User: The target is the bacterial ribonuclease VapC, and the binder is a 76-residue miniprotein.

Target sequence: MYLADTNVISELMRPVPHAGVQRWADGLDHAAAFAASVVSFDEIIFGLTHKPRPNSLERFNVLAAHCVVLDVTETIARRAGEIRGLLAQRGKVCEQADMLIAATAQVHAITLVTRNVRDFDGCGIVMLNPFEAG

Starting binder: QLLEEVPYRNFFFLKRLFMRQARKFIKKIKEDNDDDDDDDEEEELLDDFYDLFLRLYKKGDFKEIFSIISSDDDDD

This is the structural model for those sequences.
Amino acid sequence: MYLADTNVISELMRPVPHAGVQRWADGLDHAAAFAASVVSFDEIIFGLTHKPRPNSLERFNVLAAHCVVLDVTETIARRAGEIRGLLAQRGKVCEQADMLIAATAQVHAITLVTRNVRDFDGCGIVMLNPFEAG
Amino acid sequence: QLLEEVPYRNFFFLKRLFMRQARKFIKKIKEDNDDDDDDDEEEELLDDFYDLFLRLYKKGDFKEIFSIISSDDDDD
């Protein structure tokens, strides 16, 4: 099981995704392709509402039906705050949304699929960058 | 007909194959009008094919999806 971050989910919404992302997605099980955080849904709906494109909401809704949606539980929220605070002690300022996603991956013990692996350095999670597969 | 007898139906796999055929069809059209192609027009055509795929997939019309995926090998 993989947790896709917002950028990977957005790429999958495109008619023709990046070849590496497509290859990663082709290898997924047919019943539950990947997991997604509700935080990514927030970010995607913001983008679709801010700059609407024809049929983008429908494309998102179809894609969402093929993933396991993971809530931000109290456990995940506490862990995200802890990670962000610990990284801040080291001088690394991290986005709140990213740390909620990282904590989701850590609590569920699943690999985070992301383009920006460096944004998650020090979070104690396993990562995969499908954009650099090649 | 039972859905369990239909070949592999990974959404992303079927989408990739379907959109590959869509790109081939668009490329064939552009060979007749290849001077100063409009990238926005190609993107709109790709969007149209993607929306067609989503409609067929949502309806479970996998026979039509497979027919389109295979069209350049055996078709008129």

What is the site like?

Reply: It combines a hydrophobic patch (Leu12, Ala25, Phe34, Val62, Leu63), a loop around Pro15, and polar residues including Asp26, Arg59 and His66. The binder meets it mainly with its first two helices. All structures and binding effects here come from prediction, not from laboratory measurement.

User: Take the starting binder as the template, the best design so far. Do L46I and L54I improve, impair or maintain binding?

Reply: They likely improve it, so this design becomes the template. Both sit in the binder's second helix. Leu46 only grazes the target, whereas Ile46 rests against target Pro15. Ile54 keeps the leucine's contacts with target Arg59 and Val62 and adds Glu58. Branching nearer the backbone may fit this surface better, though neither edit can be credited alone.

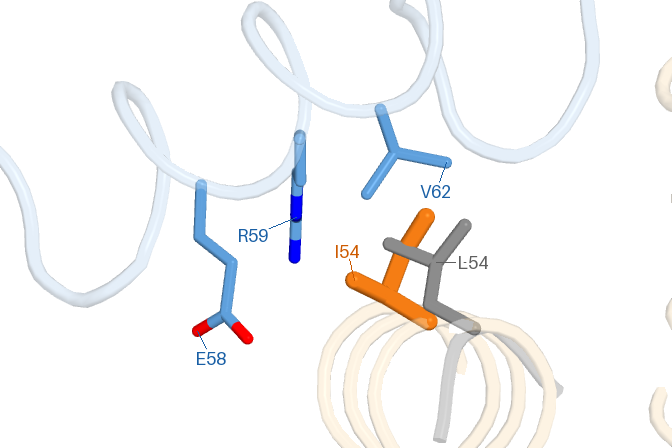
L54I beside target Glu58, Arg59 and Val62, with the old side chain gray, the new one orange and target residues blue. The close-ups each come from a single predicted structure, whose polar contacts are dashed; a bond that most other predictions lack is treated as absent in the text.

User: Compared with the template, does the F12L and R16S version bind better?

Reply: No, predicted binding is on a par, and the template stays. In the first helix, Leu12 retains the phenylalanine's contacts with target Leu12 and Phe34 but misses Ala25 and Leu63. Ser16 gives up the arginine's salt bridge to target Asp26. Apparently a smaller hydrophobe suffices and that bridge is dispensable.

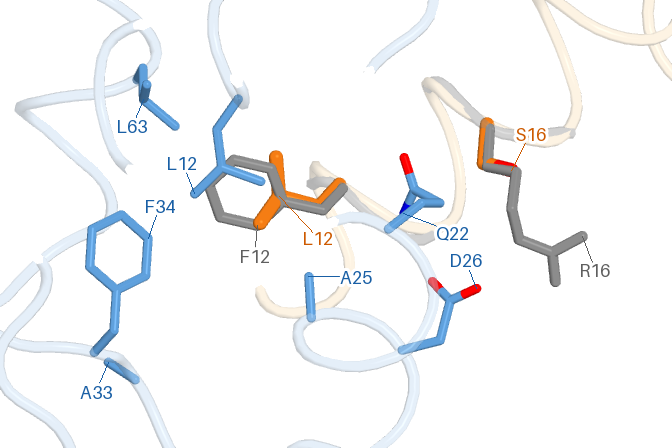
F12L and R16S near target Leu12, Asp26, Phe34 and Leu63.

User: Would K15G with Y50S make the binder better?

Reply: Probably not; it looks far worse, with no reliable bound arrangement predicted. In the template, first-helix Lys15 hydrogen-bonds to the backbone of target Leu12 and Arg14. Second-helix Tyr50 bonds to the target's Met13 backbone and lies against Arg14, Pro15 and Arg59. Glycine and serine probably cannot reach that stretch, and glycine may also loosen the helix.

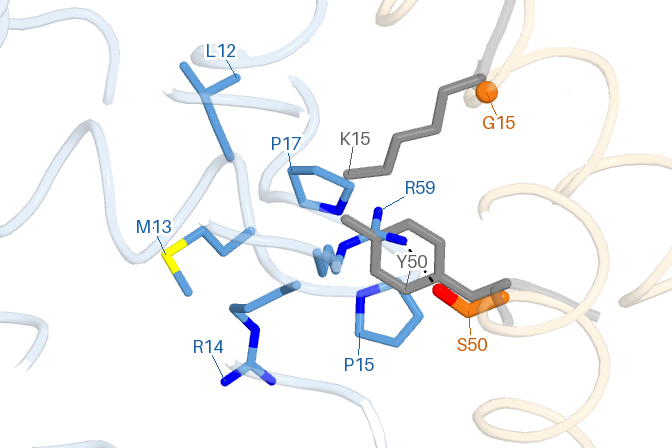
K15G and Y50S by target Leu12, Met13, Arg14 and Pro15.

User: What is the predicted consequence of F12A and I46N?

Reply: Decline. Ala12 abandons the target's hydrophobic patch and only brushes its Gln22 and Asp26. Asn46 still meets target Pro15, but binder Tyr50 loses its backbone hydrogen bond. Since leucine is tolerated at position 12, alanine may simply be too small, although the polar asparagine could share the blame.

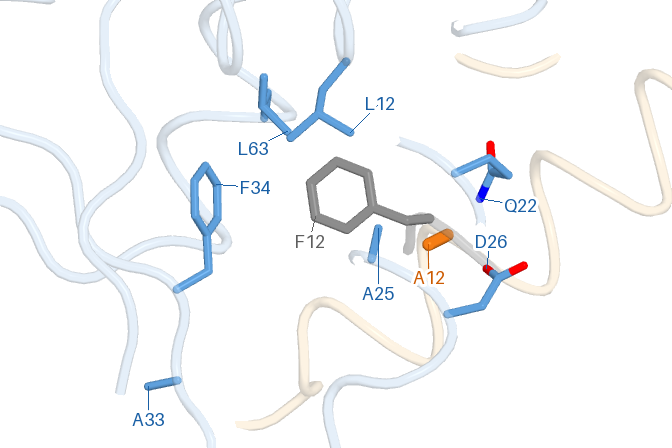
F12A facing target Leu12, Ala25, Phe34 and Leu63.

User: Is N10F with F11T an upgrade over the template?

Reply: No, it is a predicted downgrade. Asn10, in the loop before the first helix, hydrogen-bonds to the backbone of target Leu28; phenylalanine cannot, and finds no lasting partner. Next door, Thr11 gains a hydrogen bond to target His66 but loses the ring's contact with Val62. Binder Tyr8 also bonds to His66, yet these polar gains seem insufficient compensation.

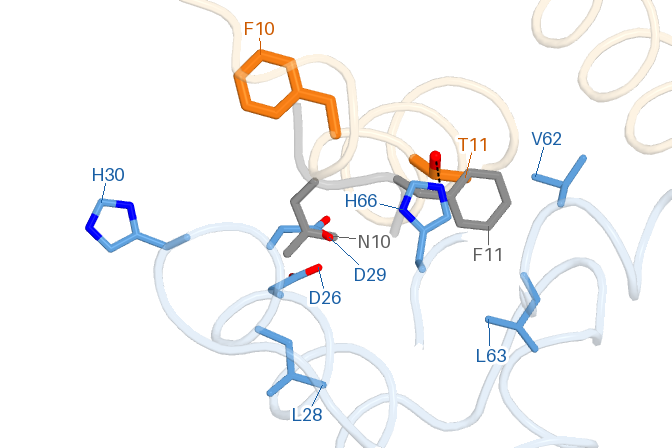
N10F and F11T near target Leu28, His30, Val62 and His66.

User: How does predicted affinity change with N10S and Y50I?

Reply: It falls. The shorter Ser10 loses the bond to target Leu28. Ile50 keeps only target Pro15 among the tyrosine's partners and has no hydroxyl to offer the Met13 backbone. Binder Met19 also slips off Pro15. Hydrophobicity alone may be inadequate at position 50, though both edits remove a hydrogen bond.

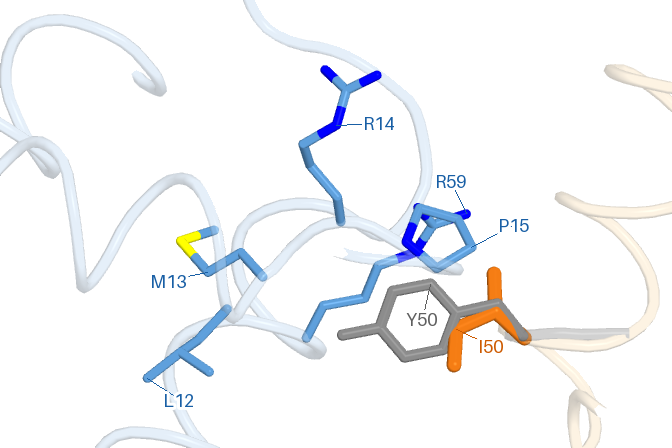
Y50I beside target Met13, Arg14, Pro15 and Arg59.

User: Estimate whether K15W and R16Q improve, impair or maintain binding.

Reply: They likely impair it severely, and no dependable complex emerges. Tryptophan replaces the slender lysine, whose amine suits the target's backbone carbonyls, with a bulky ring. Glutamine removes the salt bridge to target Asp26, but the design with Ser16 tolerates that loss, so K15W is the stronger suspect.

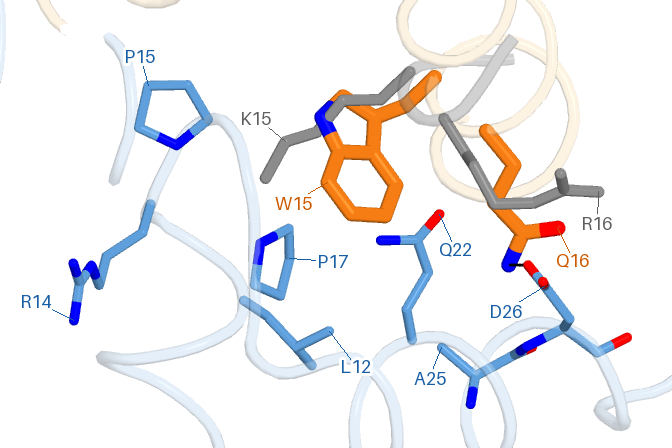
K15W and R16Q near target Leu12, Arg14, Gln22 and Asp26.

User: Does the N10Q and D51T version bind better than the template?

Reply: No, it is predicted to bind about equally, so the template stands. Gln10 lets go of target Leu28 and His30. In the second helix, Thr51 keeps the aspartate's hydrogen bond to target Asn55 and swaps its salt bridge with Arg59 for another hydrogen bond. A neutral polar group seems enough there, and losing Asn10 need not be costly.

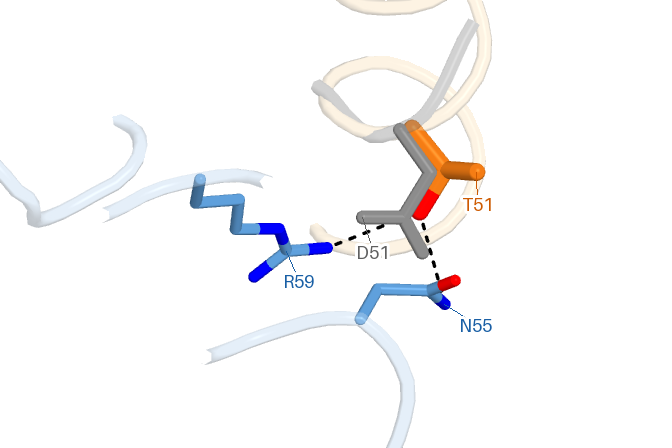
D51T next to target Asn55 and Arg59.

User: Would F11Y together with K15W help?

Reply: Probably not; the prediction is far worse, without a trustworthy binding position. Tyr11 adds a hydroxyl to the ring that sits against target Val62 and His66, and its own effect is unclear. Both designs with Trp15 fare very poorly, which suggests tryptophan cannot replace the lysine's bonds to the target backbone.

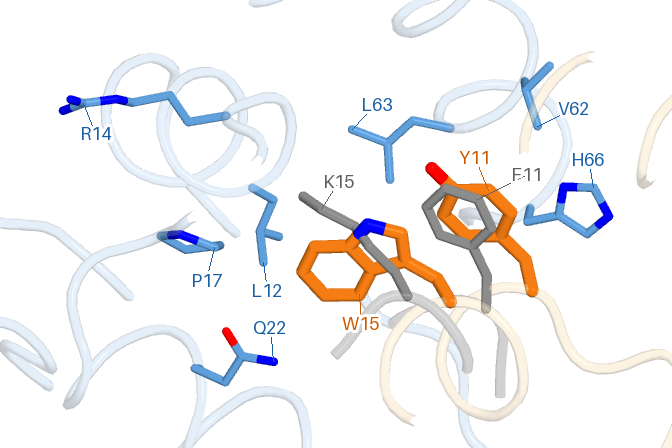
F11Y and K15W near target Leu12, Arg14, Val62 and His66.

User: Give a verdict on the predicted effect of M19L and Y50E.

Reply: Decline, and a steep one: the model cannot place the binder with confidence. First-helix Met19 and Tyr50 both lean on target Pro15 in the template. Leucine is a mild substitution, whereas glutamate puts a charge where a broad ring lay. Even with target arginines nearby, losing that ring is the likelier cause.

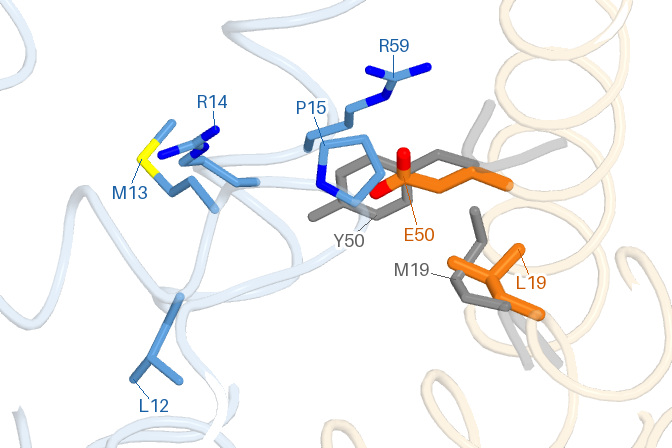
M19L and Y50E around target Met13, Arg14, Pro15 and Arg59.

User: Is R16E with R23K an upgrade?

Reply: Yes, a predicted upgrade, and it becomes the template. Glu16 still touches target Gln22 but trades the salt bridge for a like charge near Asp26. Lys23, further along the first helix, mostly withdraws from target Val16. Binder Arg9 gains a backbone hydrogen bond with target His30, while two packing contacts disappear elsewhere. The contacts do not readily explain the gain.

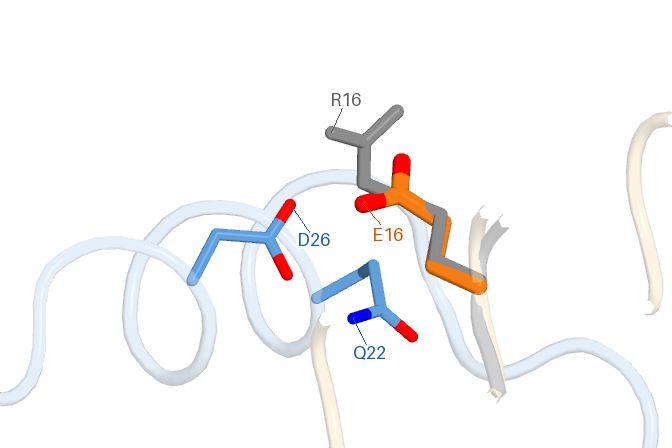
R16E beside target Gln22 and Asp26.

User: What happens to predicted affinity with Y8D and E16Q?

Reply: It falls sharply. Gln16 removes the like-charge pairing and hydrogen-bonds to target Asp26, while loop residue 8 loses only a faint touch on target His30. However, binder Arg9, Asn10 and Phe12 lose hydrogen bonds to target His30, Ala25 and Gln22, respectively. A shift in the loop and helix start may outweigh the attractive new bond.

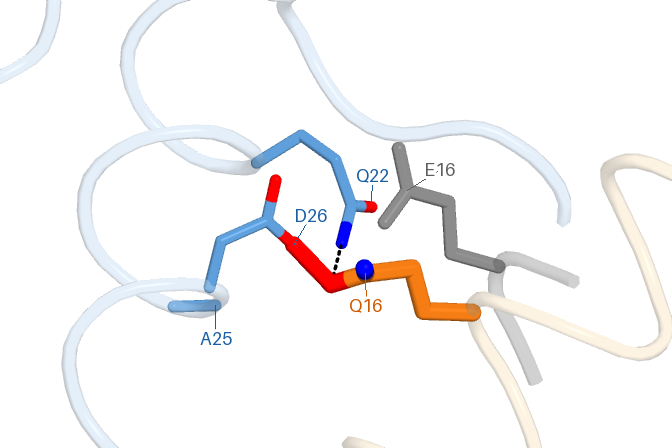
E16Q near target Gln22, Ala25 and Asp26.

User: Are F13E and D47E likely to improve, impair or maintain binding?

Reply: Likely improve, making this the new template. First-helix Glu13 lies against target Asp26, as the phenylalanine did. Second-helix Glu47 keeps the salt bridge to target Arg59 and adds a backbone hydrogen bond to it. Binder Arg9 trades its bond with target His30 for contact with Gly27, and Asn10 settles against His30. A better hold on Arg59 may contribute, but the edits are not separated.

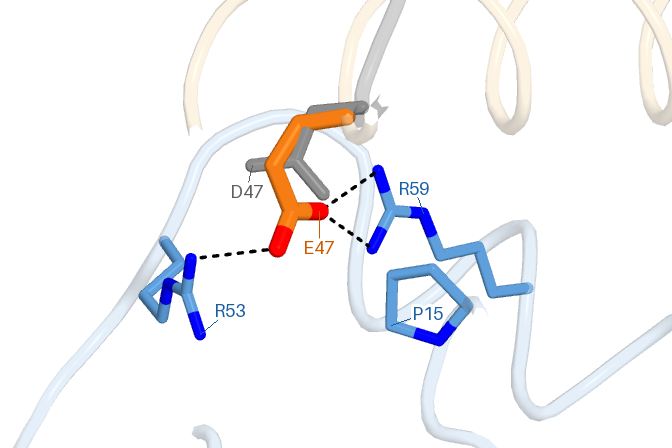
D47E near target Pro15, Arg53 and Arg59.

User: Against the template, does the Y8K and R9K version bind better?

Reply: No, predicted binding declines. Tyr8 has no stable partner, while Arg9 rests on target Gly27; both lysines merely skim target His30. Binder Asn10 also loses a hydrogen bond to the target's Asp26 backbone. The substitutions may unsettle the loop, even though position 9 keeps its charge.

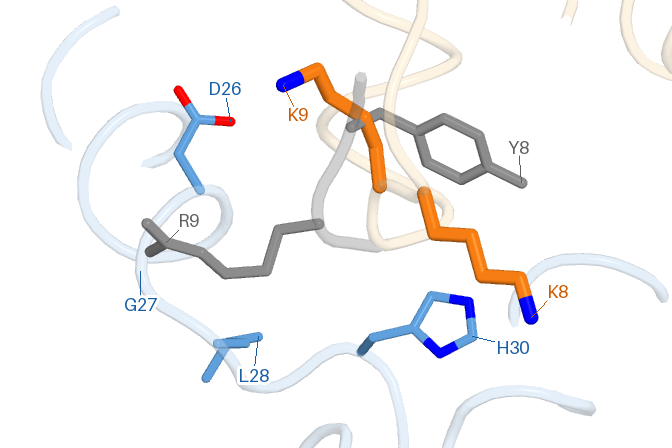
Y8K and R9K near target Asp26, Gly27, Leu28 and His30.

User: Would E16R and S67A make the binder better?

Reply: Probably not; predicted binding looks unchanged, so the template stays. Arg16 restores the salt bridge to target Asp26, while binder Arg9 and Asn10 lose their packing against target Gly27 and His30. Position 67, in the third helix, holds no contact either way. The bridge appears to bring no net benefit.

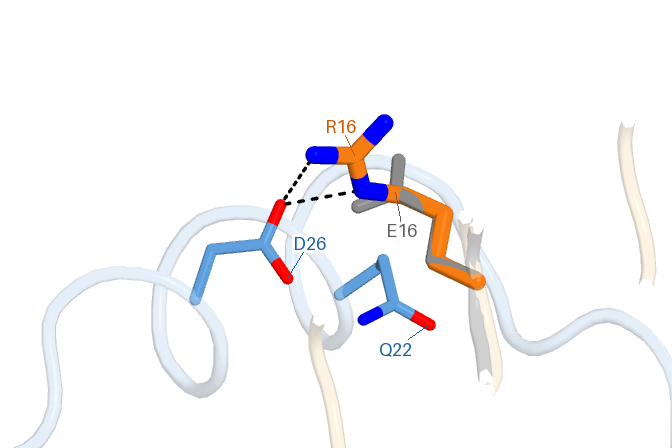
E16R beside target Gln22 and Asp26.

User: What is the predicted consequence of Q1S with E16R?

Reply: None, roughly, and the template is kept. The binder's first residue does not engage the target as glutamine or serine. Arg16 again pairs with target Asp26, this time without those loop losses. That strengthens the inference that either charge is acceptable at position 16.

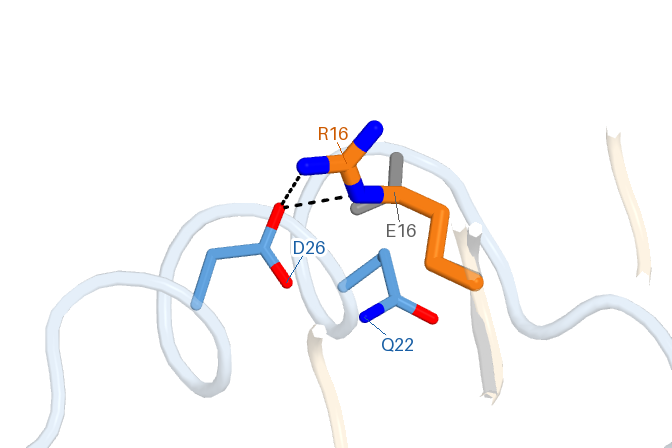
E16R with target Gln22 and Asp26.

User: Is E41V with K63D an upgrade over the template?

Reply: No, it is a predicted sideways move, and neither edit is kept. Binder positions 41 and 63, in the second and third helices, make no sustained target contact before or after. That probably explains why removing one charge and reversing another matters little.

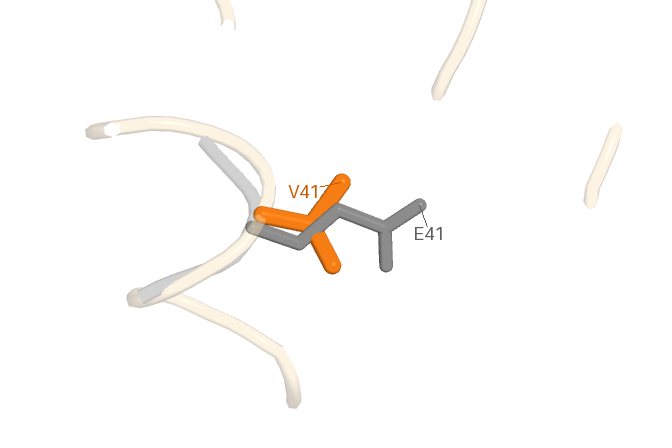
E41V, with no target residue close enough to draw.

User: Which design is best overall?

Reply: The one carrying F13E, R16E, R23K, L46I, D47E and L54I. It is predicted to bind far better than the start, with a confidently modelled interface.

Final binder: QLLEEVPYRNFFELKELFMRQAKKFIKKIKEDNDDDDDDDEEEELIEDFYDLFIRLYKKGDFKEIFSIISSDDDDD

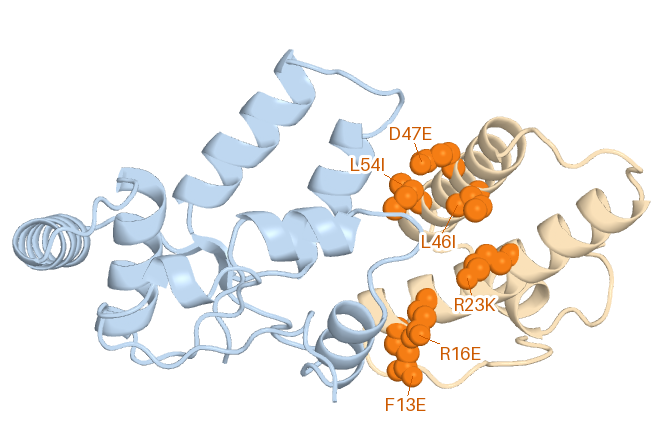
The final complex, with the target pale blue, the binder pale orange and side chains that differ from the start as orange spheres.

User: What does this target want from a binder?

Reply: The predictions favor Lys15 and Tyr50 gripping the target backbone from Leu12 to Arg14. Every design replacing either fares worse, though always alongside another edit. They also favor a sizeable hydrophobe at binder position 12, phenylalanine or leucine, and Phe11 against target Val62 and His66.

Along the second helix, the best design places isoleucines at 46 and 54, Glu47 against target Arg59, and a small hydrogen-bonding residue at 51. Its Tyr57 and Lys58 meet target His66 and Glu58, but are never varied. Binder Arg9 and Asn10 hold the target's stretch from Ala25 to His30, although glutamine is tolerated at 10 in one design.

The predictions argue against glycine or tryptophan at 15, alanine at 12, losing the ring at 11 or 50, and disturbing the loop at 8 and 9. They give no reason to chase a salt bridge with target Asp26.